# Side-chain replacements in an antibody Fv against ribosomal RNA large subunit methyltransferase H

Target, ribosomal RNA large subunit methyltransferase H from Pseudomonadota: MKITLGVIGKCKAGSPEGEIIARYAERMKWTLNIREKDNASQQDEARFLQFCIAPGAKVVVLDERGKNISSPELAGIVENWMLSGCSEICFLIGGADGHLDSTRQKADLLLSFGRLTLPHILMRAVLTEQIYRIETIIGGHPYHRA

Starting Fv: VH: EVKLEESGGGLVQPGGSMKLSCAASGFTVSQDSMDWVRQSPEKGLEWVAEIKNEDGEIAIHYAESVKGRFTVSRDDSKSSVYLQMNSLRAEDTGIYYCSGPLMRYWGQGTLVTVSA VL: QVVLTQSPGIMSASPGEKVTITCSASSSLDSMYWFQQKPGTSPKLWIYSTDFLASGVPARFRGSGSGTSYSLTISRMEAEDAATYYCQQSDKKPLTFGGGTKLEIK

The predicted pose of the binder on its target:
Amino acid sequence: MKITLGVIGKCKAGSPEGEIIARYAERMKWTLNIREKDNASQQDEARFLQFCIAPGAKVVVLDERGKNISSPELAGIVENWMLSGCSEICFLIGGADGHLDSTRQKADLLLSFGRLTLPHILMRAVLTEQIYRIETIIGGHPYHRA
Amino acid sequence: EVKLEESGGGLVQPGGSMKLSCAASGFTVSQDSMDWVRQSPEKGLEWVAEIKNEDGEIAIHYAESVKGRFTVSRDDSKSSVYLQMNSLRAEDTGIYYCSGPLMRYWGQGTLVTVSA
Amino acid sequence: QVVLTQSPGIMSASPGEKVTITCSASSSLDSMYWFQQKPGTSPKLWIYSTDFLASGVPARFRGSGSGTSYSLTISRMEAEDAATYYCQQSDKKPLTFGGGTKLEIK
Repeated sequence: MKITLGVIGKCKAGSPEGEIIARYAERMKWTLNIREKDNASQQDEARFLQFCIAPGAKVVVLDERGKNISSPELAGIVENWMLSGCSEICFLIGGADGHLDSTRQKADLLLSFGRLTLPHILMRAVLTEQIYRIETIIGGHPYHRA
Repeated sequence: EVKLEESGGGLVQPGGSMKLSCAASGFTVSQDSMDWVRQSPEKGLEWVAEIKNEDGEIAIHYAESVKGRFTVSRDDSKSSVYLQMNSLRAEDTGIYYCSGPLMRYWGQGTLVTVSA
Repeated sequence: QVVLTQSPGIMSASPGEKVTITCSASSSLDSMYWFQQKPGTSPKLWIYSTDFLASGVPARFRGSGSGTSYSLTISRMEAEDAATYYCQQSDKKPLTFGGGTKLEIK
């Protein structure tokens, strides 16, 4: 499985969030590719994020309006996509002003991490951990059960 | 694989009309942006029109030089975009490309010649 | 409308030479796009969002810039890089292109 993260805001290499992202990316068997853009106008950010979507990829948009689901539920959705022939998933994290409707409409899944407000760089780190977690659930690795 | 193919170009007299077609495959036309762009030796590359989804609705924009004379439309069942060109002028002569989404892919172009 | 002025209009470069093509905008933009066109073919997206290479574009290409000043750079010219390059902006309607830079191999 190839995973692309399209994100707004650059993460400093030495930051705590950057170290968390690197740790889980290193442990994944799936290929993780992160594409970062500096903050810009909401329309320019949306064009960039939509460019991150490869033809045929399933699209997960992180948005406060999204579904708040469990890790096993997310793993089930991803596994169903894999069984249907999906080889690439694109996760999109917007800037501080959120996504345009045009970006949300691209989503195969509109996903929320809950009702609390989190900094977008921290959300990126949490998402990276969740991607590793759902990989382990699908593959039967004991990480999730720990 | 994304593919775009223009058709419908040819020779037409000033004041005449012509309809260009763009057949698309490999993406969902109804959910993406599509543009018409023309090219001539005199003016180079010139954006003509765009059709896209904006705030849950269809948005269409035209270059000032073609506004009121050209109409973009879309047929989702045929995965096609159209450019209806009316009241054609000599300066409309050029190769017309369809391009999208976000000008990522381009067709081969179709030549439109407006000459008496 | 935003006028994009490319410089130079035509240039030649020897294999291995560093090439820089500039694009100046009449007003400030968030990003720039670049297209490559060879004779008898349609334009191809080459660089998007200022500094991201389109699929299949060699790593020797680089985009940079901000505001009103943008550039496309080739670190080491190859014969296959001979083409016309266009800058393009999508920030403001109407969408506009630069006049092109014809890059020839010596």

The site comprises a target helix carrying Asp44, Arg47, Phe48, Gln50 and Phe51, a strand with Arg35 and Lys37, loop residues such as Ser41 and Ile53, and another helix carrying Asp101, Gln105 and Lys106. Antibody residues are labelled heavy or light and numbered sequentially along each chain. All structures and binding outcomes here are computational estimates, and none has been measured.

Each variant is built on the template, the best design so far, which at first is the starting Fv.

## Light Ser49Arg

With light Ser49Arg, in CDR-L2, predicted affinity is far lower. The serine hydrogen-bonds to target Lys37, whereas the arginine variant cannot be placed reliably on the target. A long, positive side chain may be both crowded and repelled beside that lysine.

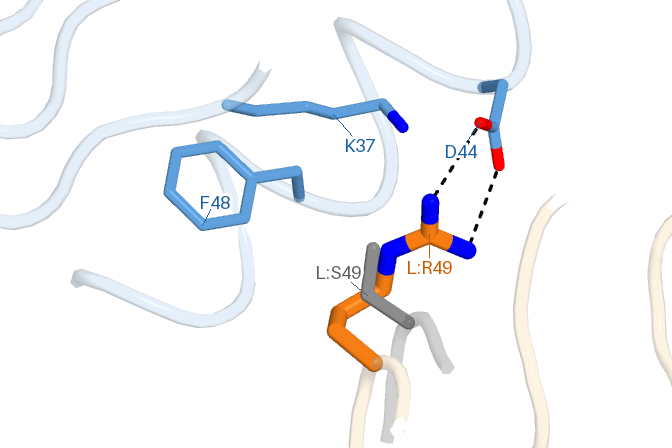
Light Ser49Arg, with the old side chain in gray, the new one in orange, and target Lys37, Asp44 and Phe48 in blue. Throughout, dashed lines are the polar contacts of just the one model drawn; the text counts only contacts that most of the models share.

## Heavy Asp32Asn

Heavy Asp32Asn, in CDR-H1, sends computed binding sharply down. The aspartate forms a salt bridge with target Lys106, and no dependable complex is predicted with asparagine. Since the amide has nearly the same size and shape, the missing negative charge is the likely cause.

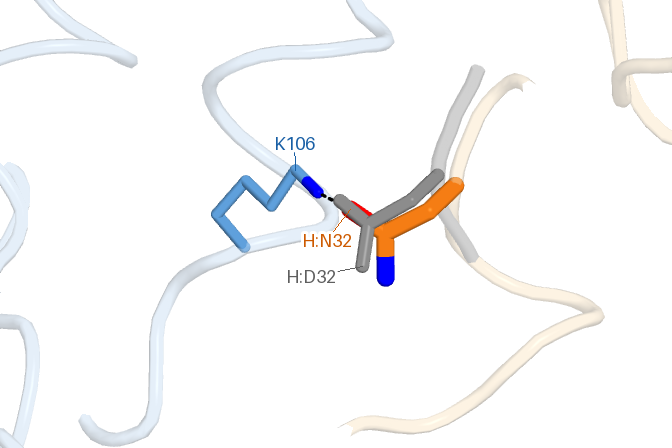
Heavy Asp32Asn beside target Lys106.

## Heavy Pro101Trp and light Asp91Ser

Pairing heavy Pro101Trp with light Asp91Ser gives higher predicted affinity, and this variant becomes the template. In CDR-H3, the proline has no lasting contact, while the tryptophan hydrogen-bonds to target Gln50 and lies against Gln50, Ile53 and Lys106. In CDR-L3, serine turns a like-charge encounter with target Asp44 into a hydrogen bond.

Nearby, light Ser49 gains contact with target Phe48, light Phe52 with target Arg35, and light Gln88 with target Arg47, while some hydrogen bonds from heavy Arg104, light Asp30 and light Ser31 disappear. Added packing and relieved repulsion could both help, but this variant does not separate them.

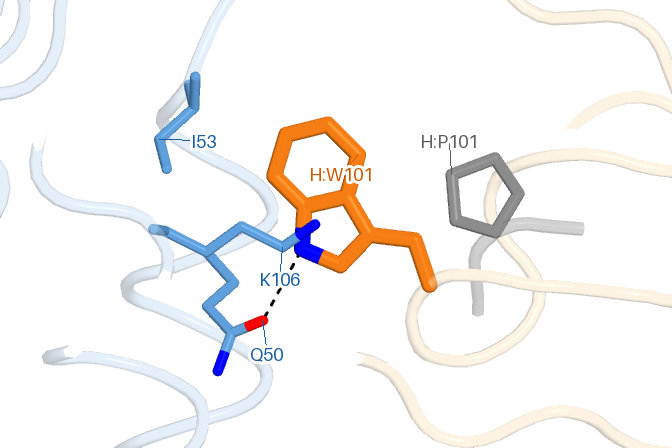
Heavy Pro101Trp with target Gln50, Ile53 and Lys106.

## Heavy Asp32Trp and light Ser49Val

When heavy Asp32Trp accompanies light Ser49Val, computed binding goes down steeply. Tryptophan cannot keep the salt bridge to target Lys106, and valine has no hydroxyl for target Lys37. The variant's binding geometry is uncertain, and either replacement could be responsible.

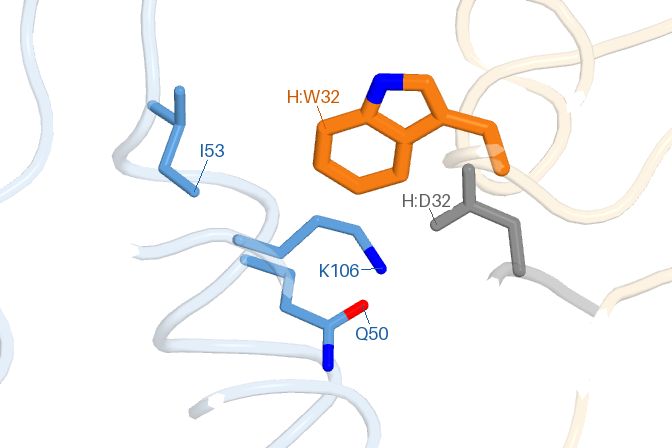
Heavy Asp32Trp near target Gln50, Ile53 and Lys106.

## Light Ser91Asp

Light Ser91Asp restores the starting residue, and predicted affinity is lower. The aspartate gains a salt bridge with target Arg47, but again puts negative charge beside target Asp44 in place of a hydrogen bond. Other contacts shift too, with heavy Trp101 losing its packing against target Gln50. Serine therefore helps in its own right on this template, probably by avoiding repulsion, and it stays.

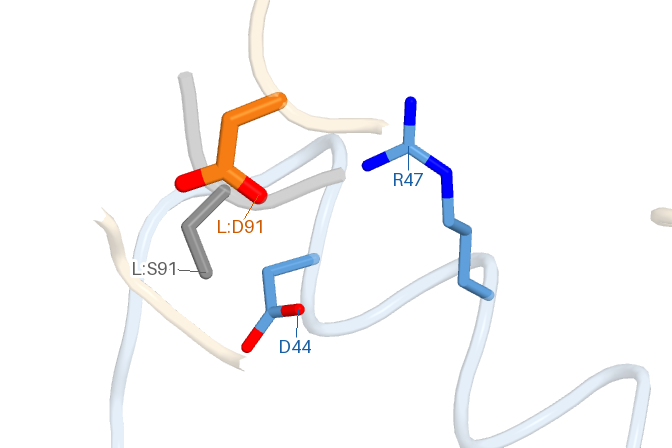
Light Ser91Asp with target Asp44 and Arg47.

## Heavy Asp55Val and light Tyr48Leu

The variant carrying heavy Asp55Val and light Tyr48Leu has far lower predicted affinity. Valine removes a CDR-H2 charge near target Asp101, and leucine replaces a framework ring that rests on target Phe48 and Phe51. Lost aromatic packing may outweigh any relief of repulsion, though without a trustworthy model or separate variants the cause stays open.

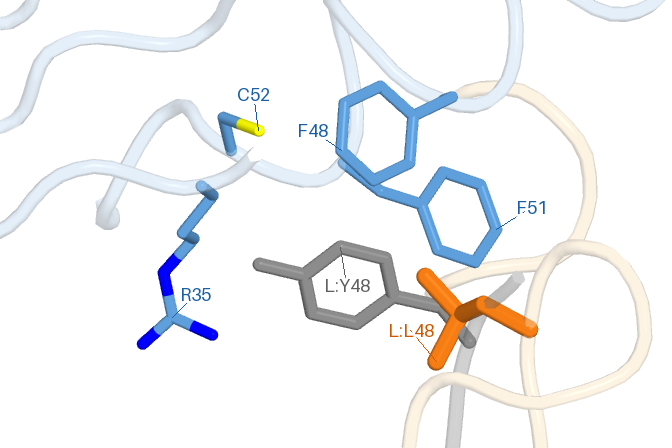
Light Tyr48Leu among target Arg35, Phe48, Phe51 and Cys52.

## Light Tyr33Arg

After light Tyr33Arg, in CDR-L1, computed binding goes down by a wide margin. The tyrosine lies against target Arg47 and Phe51, and the prediction finds no convincing arrangement with arginine. The replacement probably sacrifices a flat packing surface while bringing like charges together.

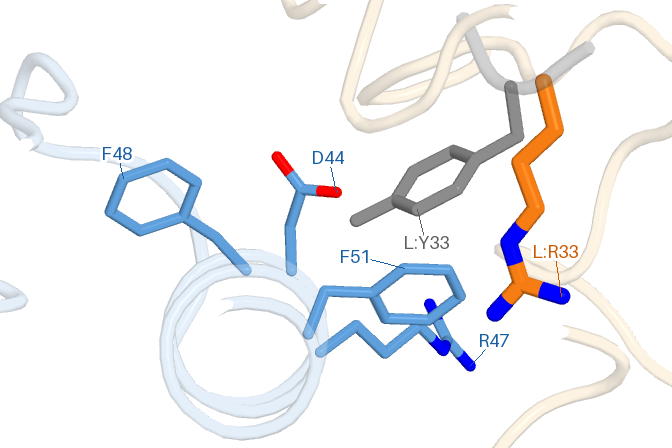
Light Tyr33Arg with target Asp44, Arg47, Phe48 and Phe51.

## Heavy Asp32Glu

Heavy Asp32Glu leaves predicted affinity about the same. Glutamate preserves the salt bridge to target Lys106, suggesting that extra length is tolerated as long as the carboxylate remains. The template keeps aspartate.

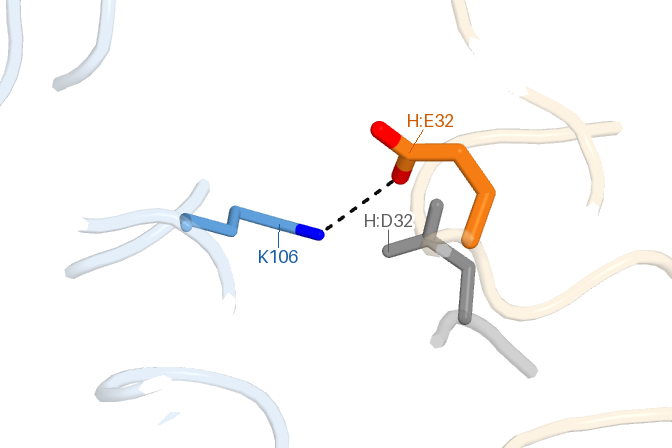
Heavy Asp32Glu next to target Lys106.

## Light Ser49Gln

For light Ser49Gln, predicted affinity is much lower. The template's serine hydrogen-bonds to target Lys37 and sits against target Phe48, while the variant has no well-defined binding mode. Glutamine is neutral and can form hydrogen bonds, so limited room explains this and the arginine result better than charge alone does.

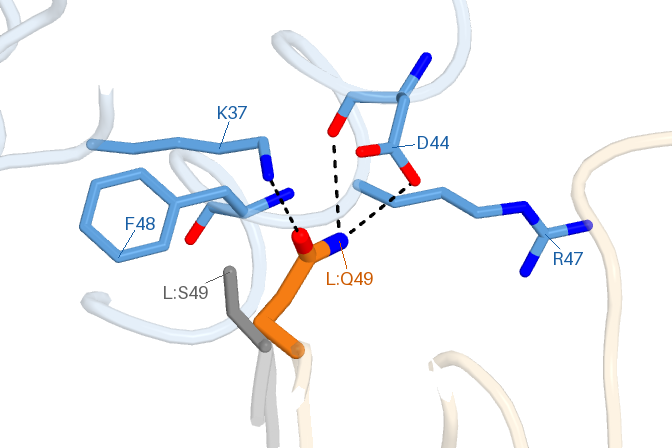
Light Ser49Gln near target Lys37, Asp44, Arg47 and Phe48.

## Heavy Asp32Ile

With heavy Asp32Ile, computed binding goes far down. The branched hydrocarbon offers target Lys106 no counter-charge, and the complex cannot be modelled with confidence. This again points to a need for an acid here.

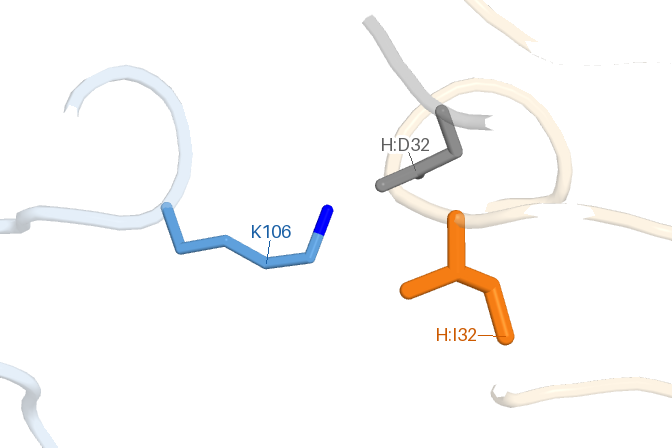
Heavy Asp32Ile alongside target Lys106.

## Light Ser49Thr

Light Ser49Thr makes predicted affinity far lower. Threonine retains the hydroxyl that serine offers target Lys37, adding only a methyl group. The fit beside target Phe48 may be too tight even for that branch, although there is no reliable structure to show a clash.

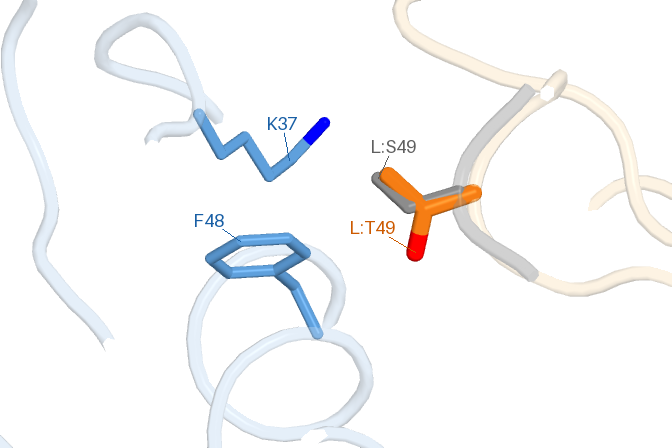
Light Ser49Thr with target Lys37 and Phe48.

## Heavy Leu102Phe and light Ser31Gly

Combining heavy Leu102Phe with light Ser31Gly leaves computed binding essentially level. In CDR-H3, phenylalanine keeps leucine's backbone hydrogen bond to target Arg47 and extends its packing from target Arg47 and Gln50 to Ala46 and Phe51. In CDR-L1, glycine gives up glancing contacts with target Lys37 and Asp44, and light Ser91 also loses its hydrogen bond to that aspartate. Gains and losses may cancel, and neither replacement is carried forward.

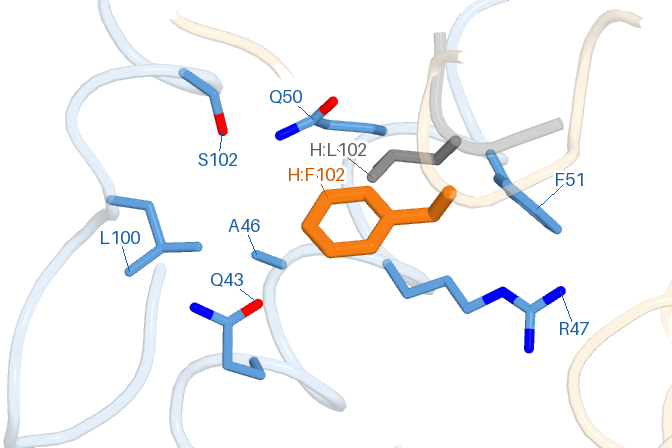
Heavy Leu102Phe with nearby target residues, including Ala46, Arg47, Gln50 and Phe51.

## Heavy Gln31Lys and heavy Arg104Gln

Together, heavy Gln31Lys and heavy Arg104Gln give much lower predicted affinity. In CDR-H1, the original glutamine rests against target Gln105, which lysine only grazes. In CDR-H3, the new glutamine still contacts target Phe51 but lacks arginine's hydrogen bonds to the backbone of target Gln50 and Ile53. Light Ser90 gains a hydrogen bond to target Asp44, evidently without offsetting the losses. This variant alone cannot show which replacement is at fault.

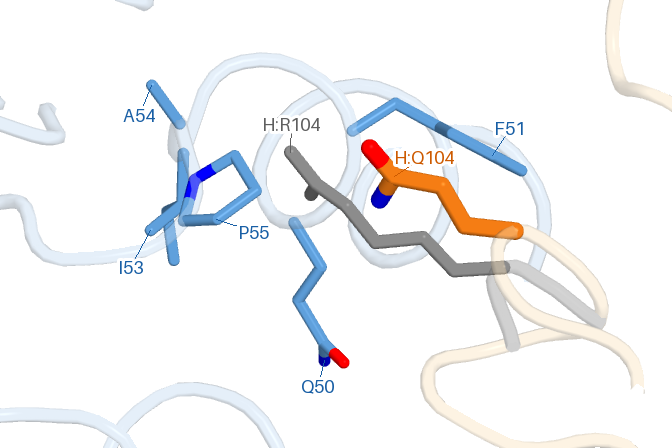
Heavy Arg104Gln near target Gln50, Phe51, Ile53, Ala54 and Pro55.

## Heavy Gln31Lys

With heavy Gln31Lys alone, computed binding goes up, and lysine enters the template. It trades glutamine's packing against target Gln105 for faint contact with target Ser102, Gln105 and Lys106, which does not explain the gain. Hydrogen bonds appearing from light Ser90 and the light Ser91 backbone to target Asp44 may contribute.

The comparison also traces the preceding drop to heavy Arg104Gln, probably through the lost bonds to the target backbone.

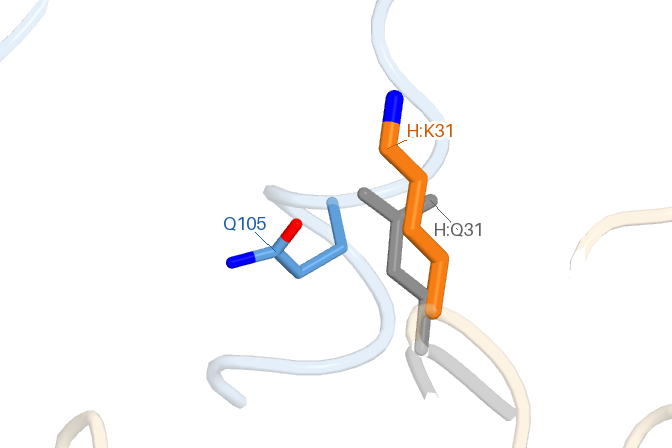
Heavy Gln31Lys beside target Gln105.

## Heavy Asp32Tyr

Heavy Asp32Tyr drives computed binding far down. The ring lies against target Lys106 but cannot form the salt bridge, and heavy Trp101 loses its contact with that lysine. Among other shifts, heavy Arg104 loses its bond to the backbone of target Gln50, while the heavy Lys31 backbone gains one to target Lys106. Packing appears to be a poor substitute for charge pairing, and aspartate stays.

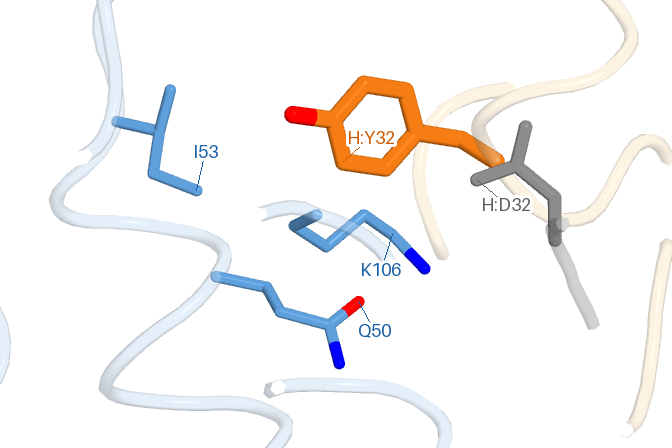
Heavy Asp32Tyr with target Gln50, Ile53 and Lys106.

## Heavy Met103Leu

Heavy Met103Leu, in CDR-H3, yields higher predicted affinity and is kept. Both side chains only brush target Arg47 and Phe51. Around target Asp44, light Ser31 regains a hydrogen bond, while those from light Ser90 and the light Ser91 backbone disappear. The contacts offer no clear explanation, though the less flexible leucine might steady the loop.

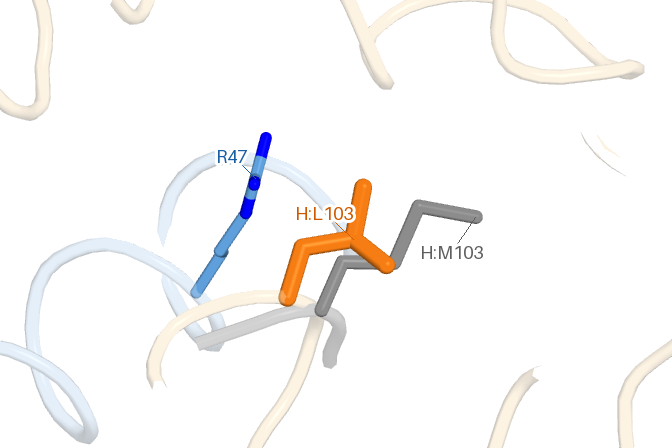
Heavy Met103Leu near target Arg47.

## The resulting design

The best design overall carries heavy Gln31Lys, heavy Pro101Trp, heavy Met103Leu and light Asp91Ser. Its predicted affinity is far higher than that of the starting Fv, and its interface is modelled with confidence.

Final Fv: VH: EVKLEESGGGLVQPGGSMKLSCAASGFTVSKDSMDWVRQSPEKGLEWVAEIKNEDGEIAIHYAESVKGRFTVSRDDSKSSVYLQMNSLRAEDTGIYYCSGWLLRYWGQGTLVTVSA VL: QVVLTQSPGIMSASPGEKVTITCSASSSLDSMYWFQQKPGTSPKLWIYSTDFLASGVPARFRGSGSGTSYSLTISRMEAEDAATYYCQQSSKKPLTFGGGTKLEIK

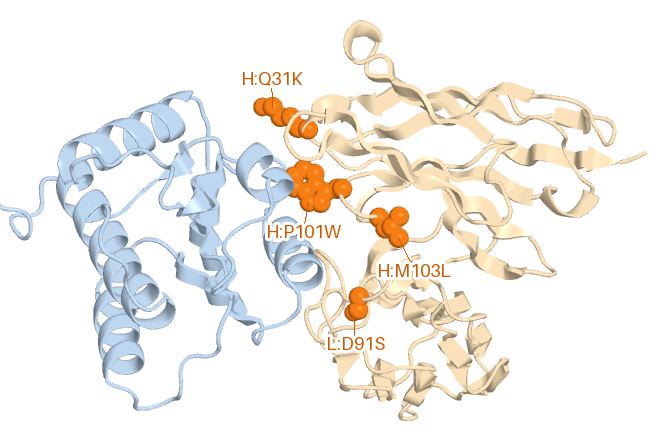
The whole final complex, with the target in pale blue, the Fv in pale orange, and side chains that differ from the start as orange spheres.

## What this target wants from a binder

The predictions favor aromatic and hydrophobic cover over target Phe48, Phe51 and Ile53. Heavy Trp101 and light Tyr33, Leu45, Tyr48 and Phe52 supply it, so framework residues take part alongside the loops. Heavy Leu102 lies against target Arg47, which also hydrogen-bonds to light Gln88 and Ser90.

Around this patch, the models favor an acid at heavy 32 to pair with target Lys106, arginine at heavy 104 to reach the target backbone, a small serine at light 49 beside target Phe48, and a neutral hydrogen-bonding serine at light 91 facing target Asp44. Lysine at heavy 31 and leucine at heavy 103 also raise computed binding, for less evident reasons.

The predictions argue against a neutral residue at heavy 32, side chains larger than serine at light 49, aspartate at light 91, arginine at light 33 and glutamine at heavy 104. Even conservative replacements, such as heavy Asp32Asn and light Ser49Thr, can make predicted affinity far lower.